# A minibinder against Sulfobacillus DsrE

The target is the sulfur reduction protein DsrE from Sulfobacillus, and the sequence used here may be a single domain of it. The binding site spans helices, strands and loops, and it faces helices 2 and 3 of a 93-residue minibinder.

Target sequence: MANLAIVLLSGQDNPSRASAGLHVAKRIYDARVENGIDAVEVFLFTEGLKVLGETDSDLRQLIQDLVDAGILVGGCTNQLNSWNLADQAKSAGVRAEFARDAFSRYARDGYTVLTF

Starting binder: SEIERMIATMESMKKRIEEMMKKYEELKKKEGGKDTPEVQKMKEELQSMLRDLLDFNQEFMVYLIDTGQYNKEDRREANKYNDFRQDMLRRLQ

Structure prediction before any mutation:
Amino acid sequence: MANLAIVLLSGQDNPSRASAGLHVAKRIYDARVENGIDAVEVFLFTEGLKVLGETDSDLRQLIQDLVDAGILVGGCTNQLNSWNLADQAKSAGVRAEFARDAFSRYARDGYTVLTF
Amino acid sequence: SEIERMIATMESMKKRIEEMMKKYEELKKKEGGKDTPEVQKMKEELQSMLRDLLDFNQEFMVYLIDTGQYNKEDRREANKYNDFRQDMLRRLQ
């Protein structure tokens, strides 16, 4: 059985790549039974995490669509704090997690990690 | 166990949402499909209940991750409630 982590590194610096990562996460989740996927997680990092602070943004809405679908979306605790996004993450339903803990768990638990 | 308690809580939330959805659909049919103030109020209550279930299900997943219990069966349980929520959201449109 397979676990996937979509690590979003891109944001407004490369909106096409960021959009692709967010859409593909949703589509993999929706097709998970037929494709044998157990878990899909999204982790927002660097430019991808900055998207969380945007208003009236297509990328920001795509993040919310993932959370609203029940996909576990996380974000780097250190960067959330450094950029004053911790309250926005909480209200959006984005889990604060240290990147070292998230990435180590992916490696330990045999996740396939895709970066966008 | 804490896992069983959390699942029982989500099952209770699911049952309550199902009951309210039935009432909503009956009222909307009685009103000829119109979004009257009463229909809109029930819709808003259902949306609030569905958000509560979303939040609790994510708390459940976080608990499993934090305690090292995020295994195949518990992932399947969490997905069950997300699928239920999506079904209710489609019916609410």

All complexes here are computer models, and every binding outcome is a prediction drawn from them, not a measurement. Substitutions are always in the binder, and each variant is built on and compared with the running best, initially the starting binder.

## The face formed by helices 2 and 3

The first variant combines Met42Leu, Val62Ser, Lys72Glu and Gln86Asn. Met42 has no lasting contact, Val62 rests against target Arg95, Lys72 lies against target Met1 and Asp38, and Gln86 hydrogen-bonds to the backbone of target Asp68. The set is predicted to be beneficial and becomes the running best. Leu42 makes no steady contact either, Ser62 only grazes Arg95, Asn86 bonds to the backbone of target Ala69, and Glu72 puts a like charge near Asp38. Elsewhere, binder Ile65 gains contact with Arg95 and binder Arg75 forms a salt bridge with Asp38. These gains may outweigh the repulsion, but no single substitution can be credited.

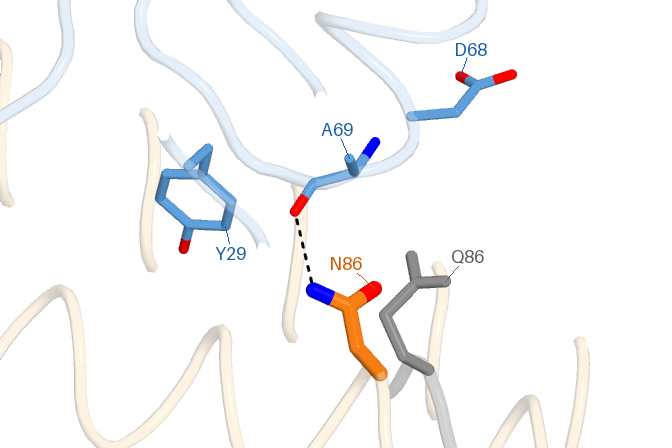
Gln86Asn beside target Tyr29, Asp68 and Ala69, with the old side chain in gray, the new one in orange and target residues in blue. Here and below, any dashes link polar atoms that lie close in one sampled model; a bond that most other predictions lack is treated as absent in the text.

Leu54Met, Glu72Ser, Asn79Asp and Arg85Lys come next. Leu54 sits against target Asp68, whose backbone hydrogen-bonds to Arg85. Glu72 is near target Asp38, while Asn79 bonds to that residue's backbone and leans on target Arg32. The prediction is strongly deleterious, and the variant is dropped. Lys85 keeps its bond, but Met54 makes only glancing contact, and Ser72 and Asp79 hold none. Binder Arg51 loses a salt bridge to Asp68, and binder Asn82 trades its backbone bond from target Gly70 to Ala69. The losses plausibly outweigh new contacts from binder Ser62 and Tyr70.

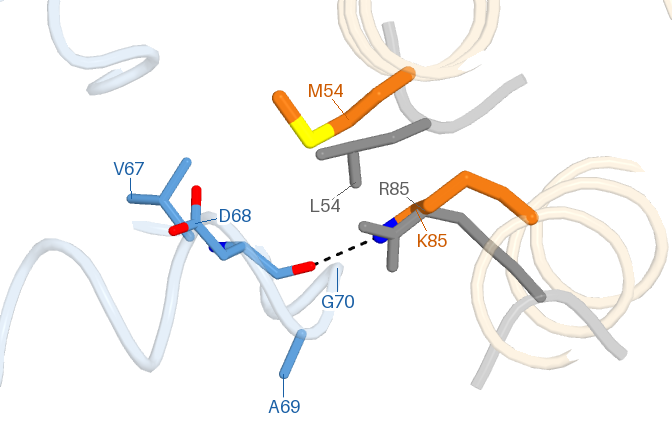
Arg85Lys and Leu54Met beside target Val67, Asp68, Ala69 and Gly70.

Ile65Thr and Asn82Leu alter one position on each helix. Ile65 lies against target Arg95 and Arg105, while Asn82 hydrogen-bonds to target Tyr29 and the Gly70 backbone. This pair is predicted to be highly deleterious and is not kept. The model finds no reliable placement for the binder. Threonine offers less nonpolar surface and leucine's side chain cannot hydrogen-bond, so either could be responsible.

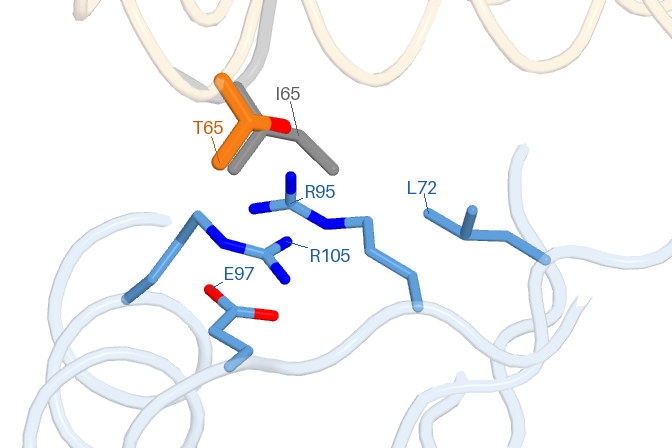
Ile65Thr, overlaid on the earlier design's pose, with target Leu72, Arg95, Glu97 and Arg105.

## Positions around the binding face

Arg5Ala shortens a helix 1 residue that has no persistent contact with the target. It is predicted to be neutral, so Arg5 stays. Ala5 makes no contact either, which probably explains the indifference.

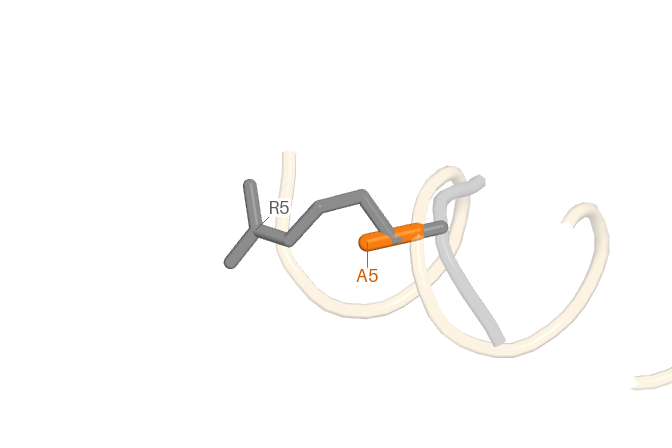
Arg5Ala, with no target residue close enough to draw.

Ser48Lys changes a helix 2 residue that also lacks a steady partner. The substitution is predicted to be beneficial and joins the running best. Lys48 forms no lasting contact, so the contacts do not explain the gain. Lysine generally favors helices more than serine does, which is one possible contribution.

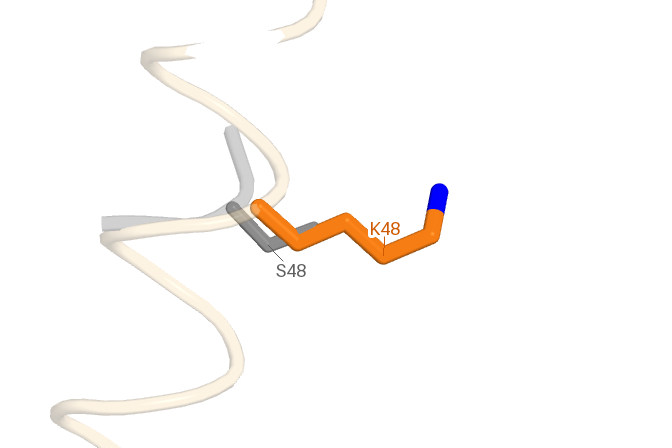
Ser48Lys, with no target residue within drawing range.

Asp55Arg and Asp74Asn replace acidic residues on helices 2 and 3, neither in regular contact with the target. Together they are predicted to be beneficial, and both are carried forward. Arg55 brushes target Lys90, while Asn74 remains without a partner. Binder Tyr70 now meets target Leu72 and binder Arg75 settles against target Asp38, although binder Asn79 loses its bond to the Asp38 backbone. Closer packing or reduced negative charge may help, but the two substitutions are not tested separately.

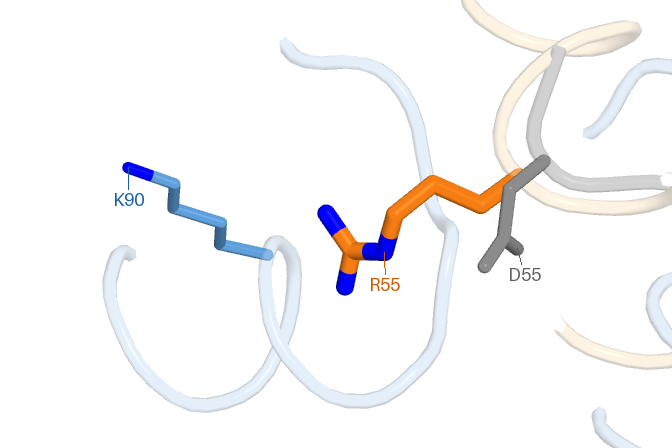
Asp55Arg beside target Lys90.

## Contacts with target Arg32, Arg95 and Arg105

The next variant carries Leu54Phe, Asp66Glu, Asn82Ser and Asp83Ser. Leu54 lightly contacts target Val67, Asp68 and Gly70, and Asn82 bonds to the Gly70 backbone. Asp66 and Asp83 form salt bridges with target Arg95 and Arg32, respectively. A strongly deleterious effect is predicted, and the running best stands. No dependable binding geometry emerges. The serines shorten one polar contact and remove the charge from another, while phenylalanine and glutamate need more room, so several causes are plausible.

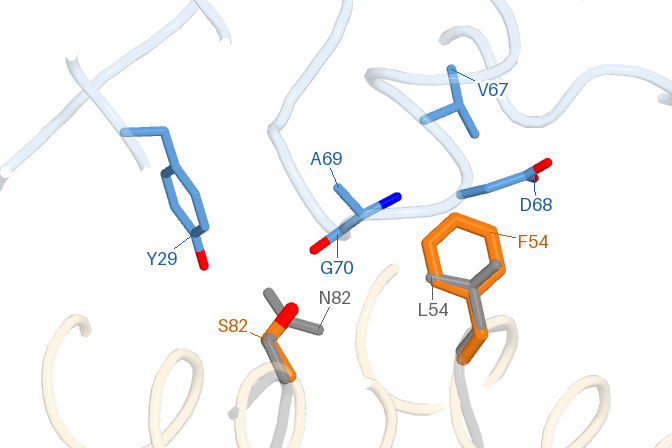
Leu54Phe and Asn82Ser, superposed on the earlier design's pose, with target Tyr29, Val67, Asp68, Ala69 and Gly70.

Ile65Val, Arg75Lys, Asn79Asp and Asp83Asn each exchange a residue for a close relative. Ile65 contacts target Arg95 and Arg105, and Arg75 lies along target Asp38 and Ala39, forming a salt bridge with the former. Asn79 bonds to target Tyr29 and touches target Arg32, the salt-bridge partner of Asp83. The combination is predicted to be severely deleterious and is discarded. The binder's position becomes uncertain, suggesting that even conservative changes can be costly when made at several contacts together.

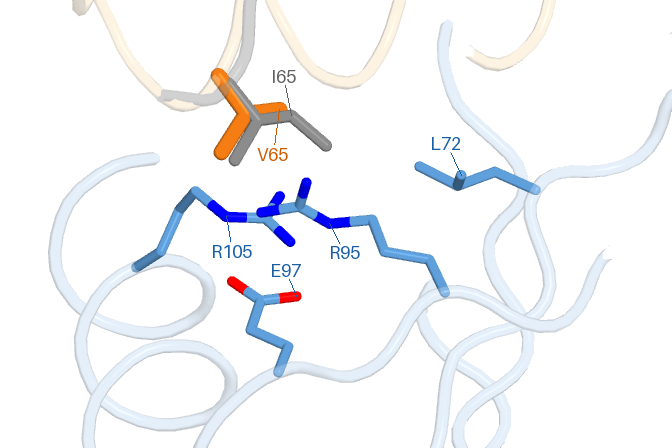
Ile65Val, placed on the earlier design's pose, with target Leu72, Arg95, Glu97 and Arg105.

Ile65Asp, made alone, puts an acid where isoleucine meets target Arg95 and Arg105. The predicted effect is strongly deleterious, and Ile65 is retained. The model cannot place this binder with confidence. Although aspartate complements arginine in charge, arginine also has a nonpolar stem and a flat head that can lie against a hydrocarbon. The likely need here is a well-fitted hydrophobic side chain, and nearby target Glu97 may also disfavor an acid.

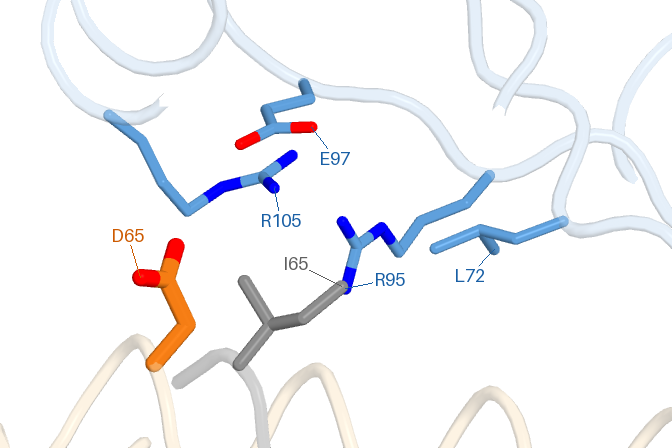
Ile65Asp among target Leu72, Arg95, Glu97 and Arg105.

## Helix 3 at target Ala69 and Tyr29

Glu19Ala alters a helix 1 residue with no steady contact, and the accompanying Asn86Gln lengthens a side chain that bonds to the backbone of target Ala69. The pair is predicted to be neutral, and neither is adopted. Ala19 has no partner and Gln86 makes the same backbone bond, so the interface appears little changed.

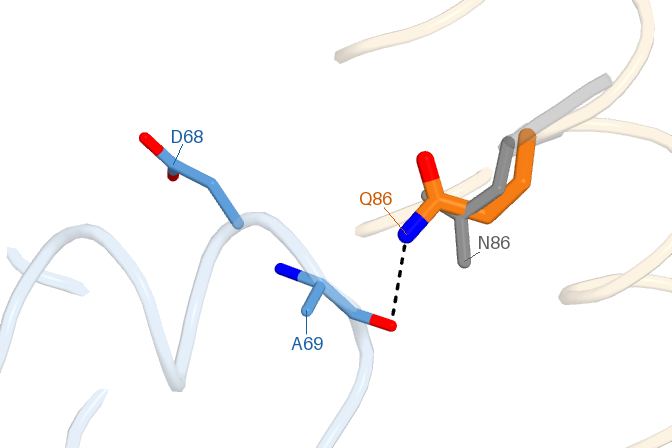
Asn86Gln, from the paired variant, beside target Asp68 and Ala69.

Asn86Gln is then made by itself, again replacing the amide bonded to target Ala69. This too is neutral in the prediction, and Asn86 stays. Here Gln86 only skims target Asp68 and Ala69. Since the outcome is similar with or without the bond, it probably contributes little, and Gln86Asn is unlikely to explain the first variant's gain alone.

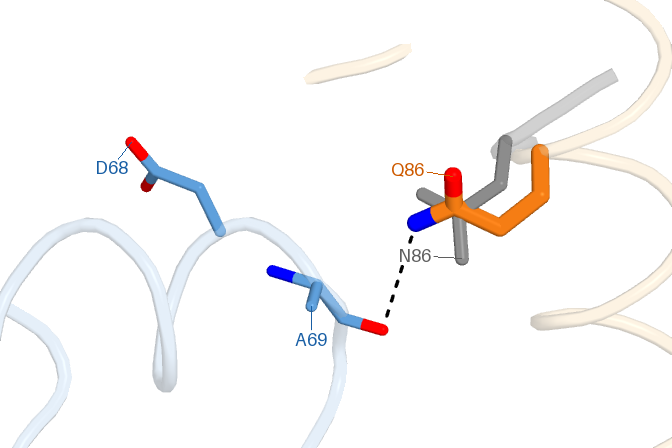
Asn86Gln alone, beside target Asp68 and Ala69.

Asn79Leu puts a hydrophobic residue in place of an amide that bonds to target Tyr29 and rests on target Arg32. The change is predicted to be neutral, leaving the running best as it is. Leu79 nestles against both residues, while binder Arg75 loses some packing with target Asp38. Nonpolar contact may compensate for the missing hydrogen bond.

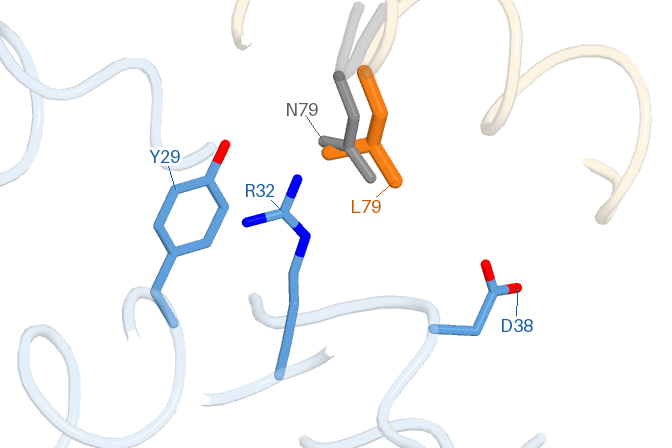
Asn79Leu with target Tyr29, Arg32 and Asp38.

## The target loops at Asp38 and Gly70

Arg75Glu reverses the charge of the residue that lies along target Asp38 and Ala39 and forms a salt bridge with Asp38. It is predicted to be highly deleterious and is set aside. No convincing bound arrangement remains. Glutamate probably turns attraction into repulsion and is too short to reproduce the arginine's packing.

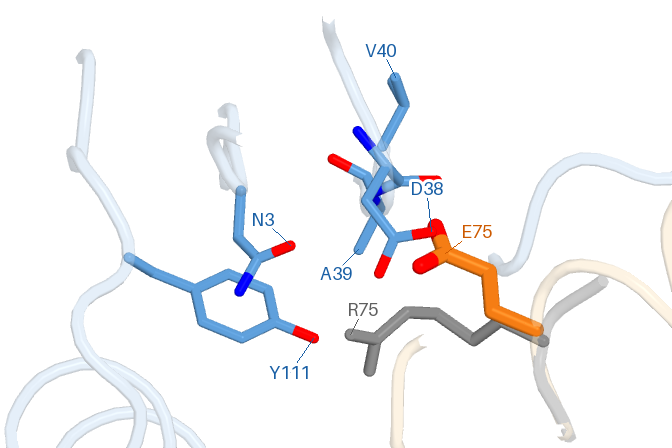
Arg75Glu, overlaid on the earlier design's pose, with target Asn3, Asp38, Ala39, Val40 and Tyr111.

Asn82Ala removes the amide that sits against target Gly70 and bonds to its backbone. The prediction is strongly deleterious, so Asn82 remains. The binder shifts on the target, Ala82 makes only faint contact with target Tyr29, and binder Arg75 loses packing with target Asp38. Glycine leaves its backbone accessible, and asparagine seems to use this to hold helix 3 in place. That reading also fits the earlier variants containing Leu82 or Ser82.

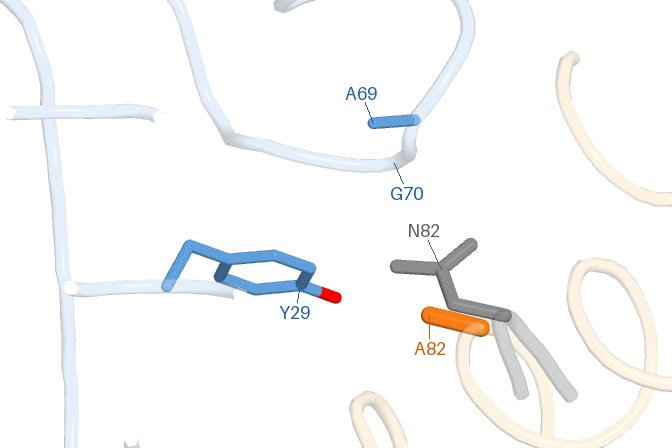
Asn82Ala with target Tyr29, Ala69 and Gly70.

Ile65Met is paired with Arg75Glu, altering the contact with target Arg95 and Arg105 as well as that with target Asp38 and Ala39. The variant is predicted to be severely deleterious and is not carried forward. Its placement is again unreliable. Arg75Glu does this by itself, so the result says little about methionine at position 65.

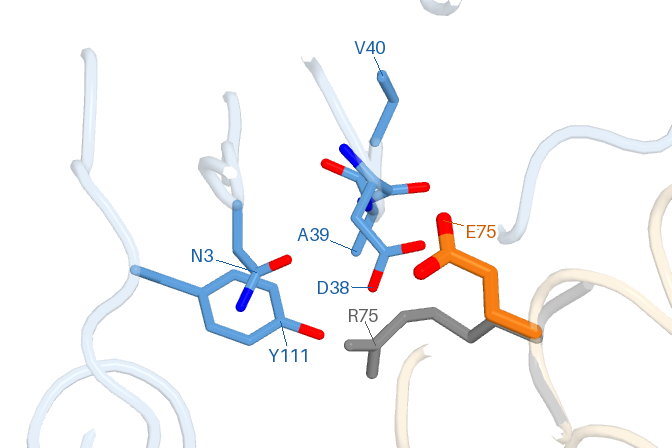
Arg75Glu from the paired variant, superposed on the earlier design's pose, with target Asn3, Asp38, Ala39, Val40 and Tyr111.

Glu72His replaces a glutamate that lies against target Asp38, like charge beside like charge. The substitution is predicted to be beneficial and enters the running best. His72 keeps the packing and hydrogen-bonds to Asp38. The gain probably comes from exchanging a repelling group for a hydrogen-bond donor.

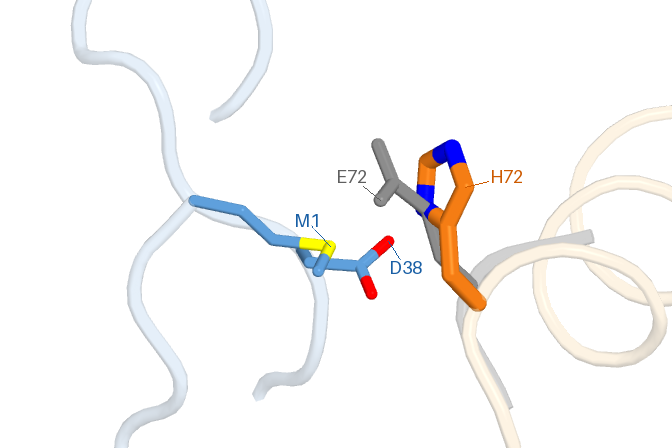
Glu72His beside target Met1 and Asp38.

## The assembled interface

The Glu72His variant is the best design overall, with a confidently modeled interface and a large predicted improvement over the start. It differs from the starting binder by Met42Leu, Ser48Lys, Val62Ser, Asp55Arg, Lys72His, Asp74Asn and Gln86Asn.

Final binder: SEIERMIATMESMKKRIEEMMKKYEELKKKEGGKDTPEVQKLKEELQKMLRDLLRFNQEFMSYLIDTGQYNHENRREANKYNDFRNDMLRRLQ

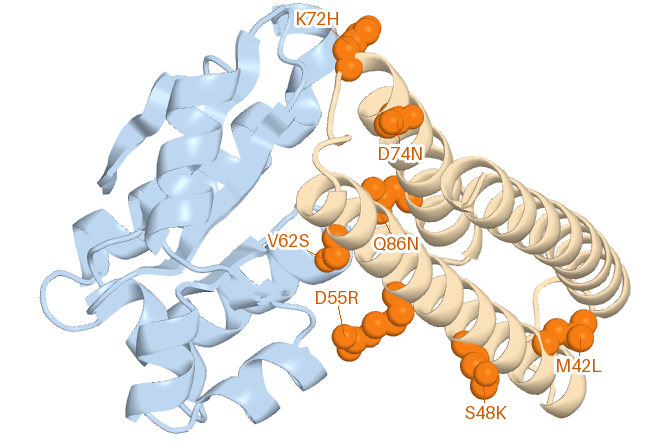
The final complex, with the target in pale blue, the binder in pale orange and side chains that differ from the start as orange spheres.

## What the target wants from a binder

On helix 2, the predictions favor hydrophobic Ile65 against target Arg95 and Arg105, with Ser62 hydrogen-bonding to Arg95 and Asp66 forming a salt bridge to it. Binder Arg55 reaches the backbone of target Ser91, and loop residue Tyr70 lies against target Leu72.

On helix 3, they favor positive Arg75 and hydrogen-bonding His72 at target Asp38. Asn82 supplies a compact amide that, in the final model, lies against target Gly70 and bonds to target Tyr29 and the Ala69 backbone. Asp83 pairs with target Arg32, and Arg85 bonds to the backbone of target Asp68 and Ala69. Single substitutions support the choices at 65, 72, 75 and 82, whereas the other roles rest on modeled contacts and combined changes.

Position 79 tolerates asparagine or leucine, and position 86 asparagine or glutamine. The predictions argue against acids at 65 and 75, against glutamate at 72 when histidine can take its place, and against removing the amide at 82. Aspartate at 79 is also suspect, though it appears only alongside other substitutions.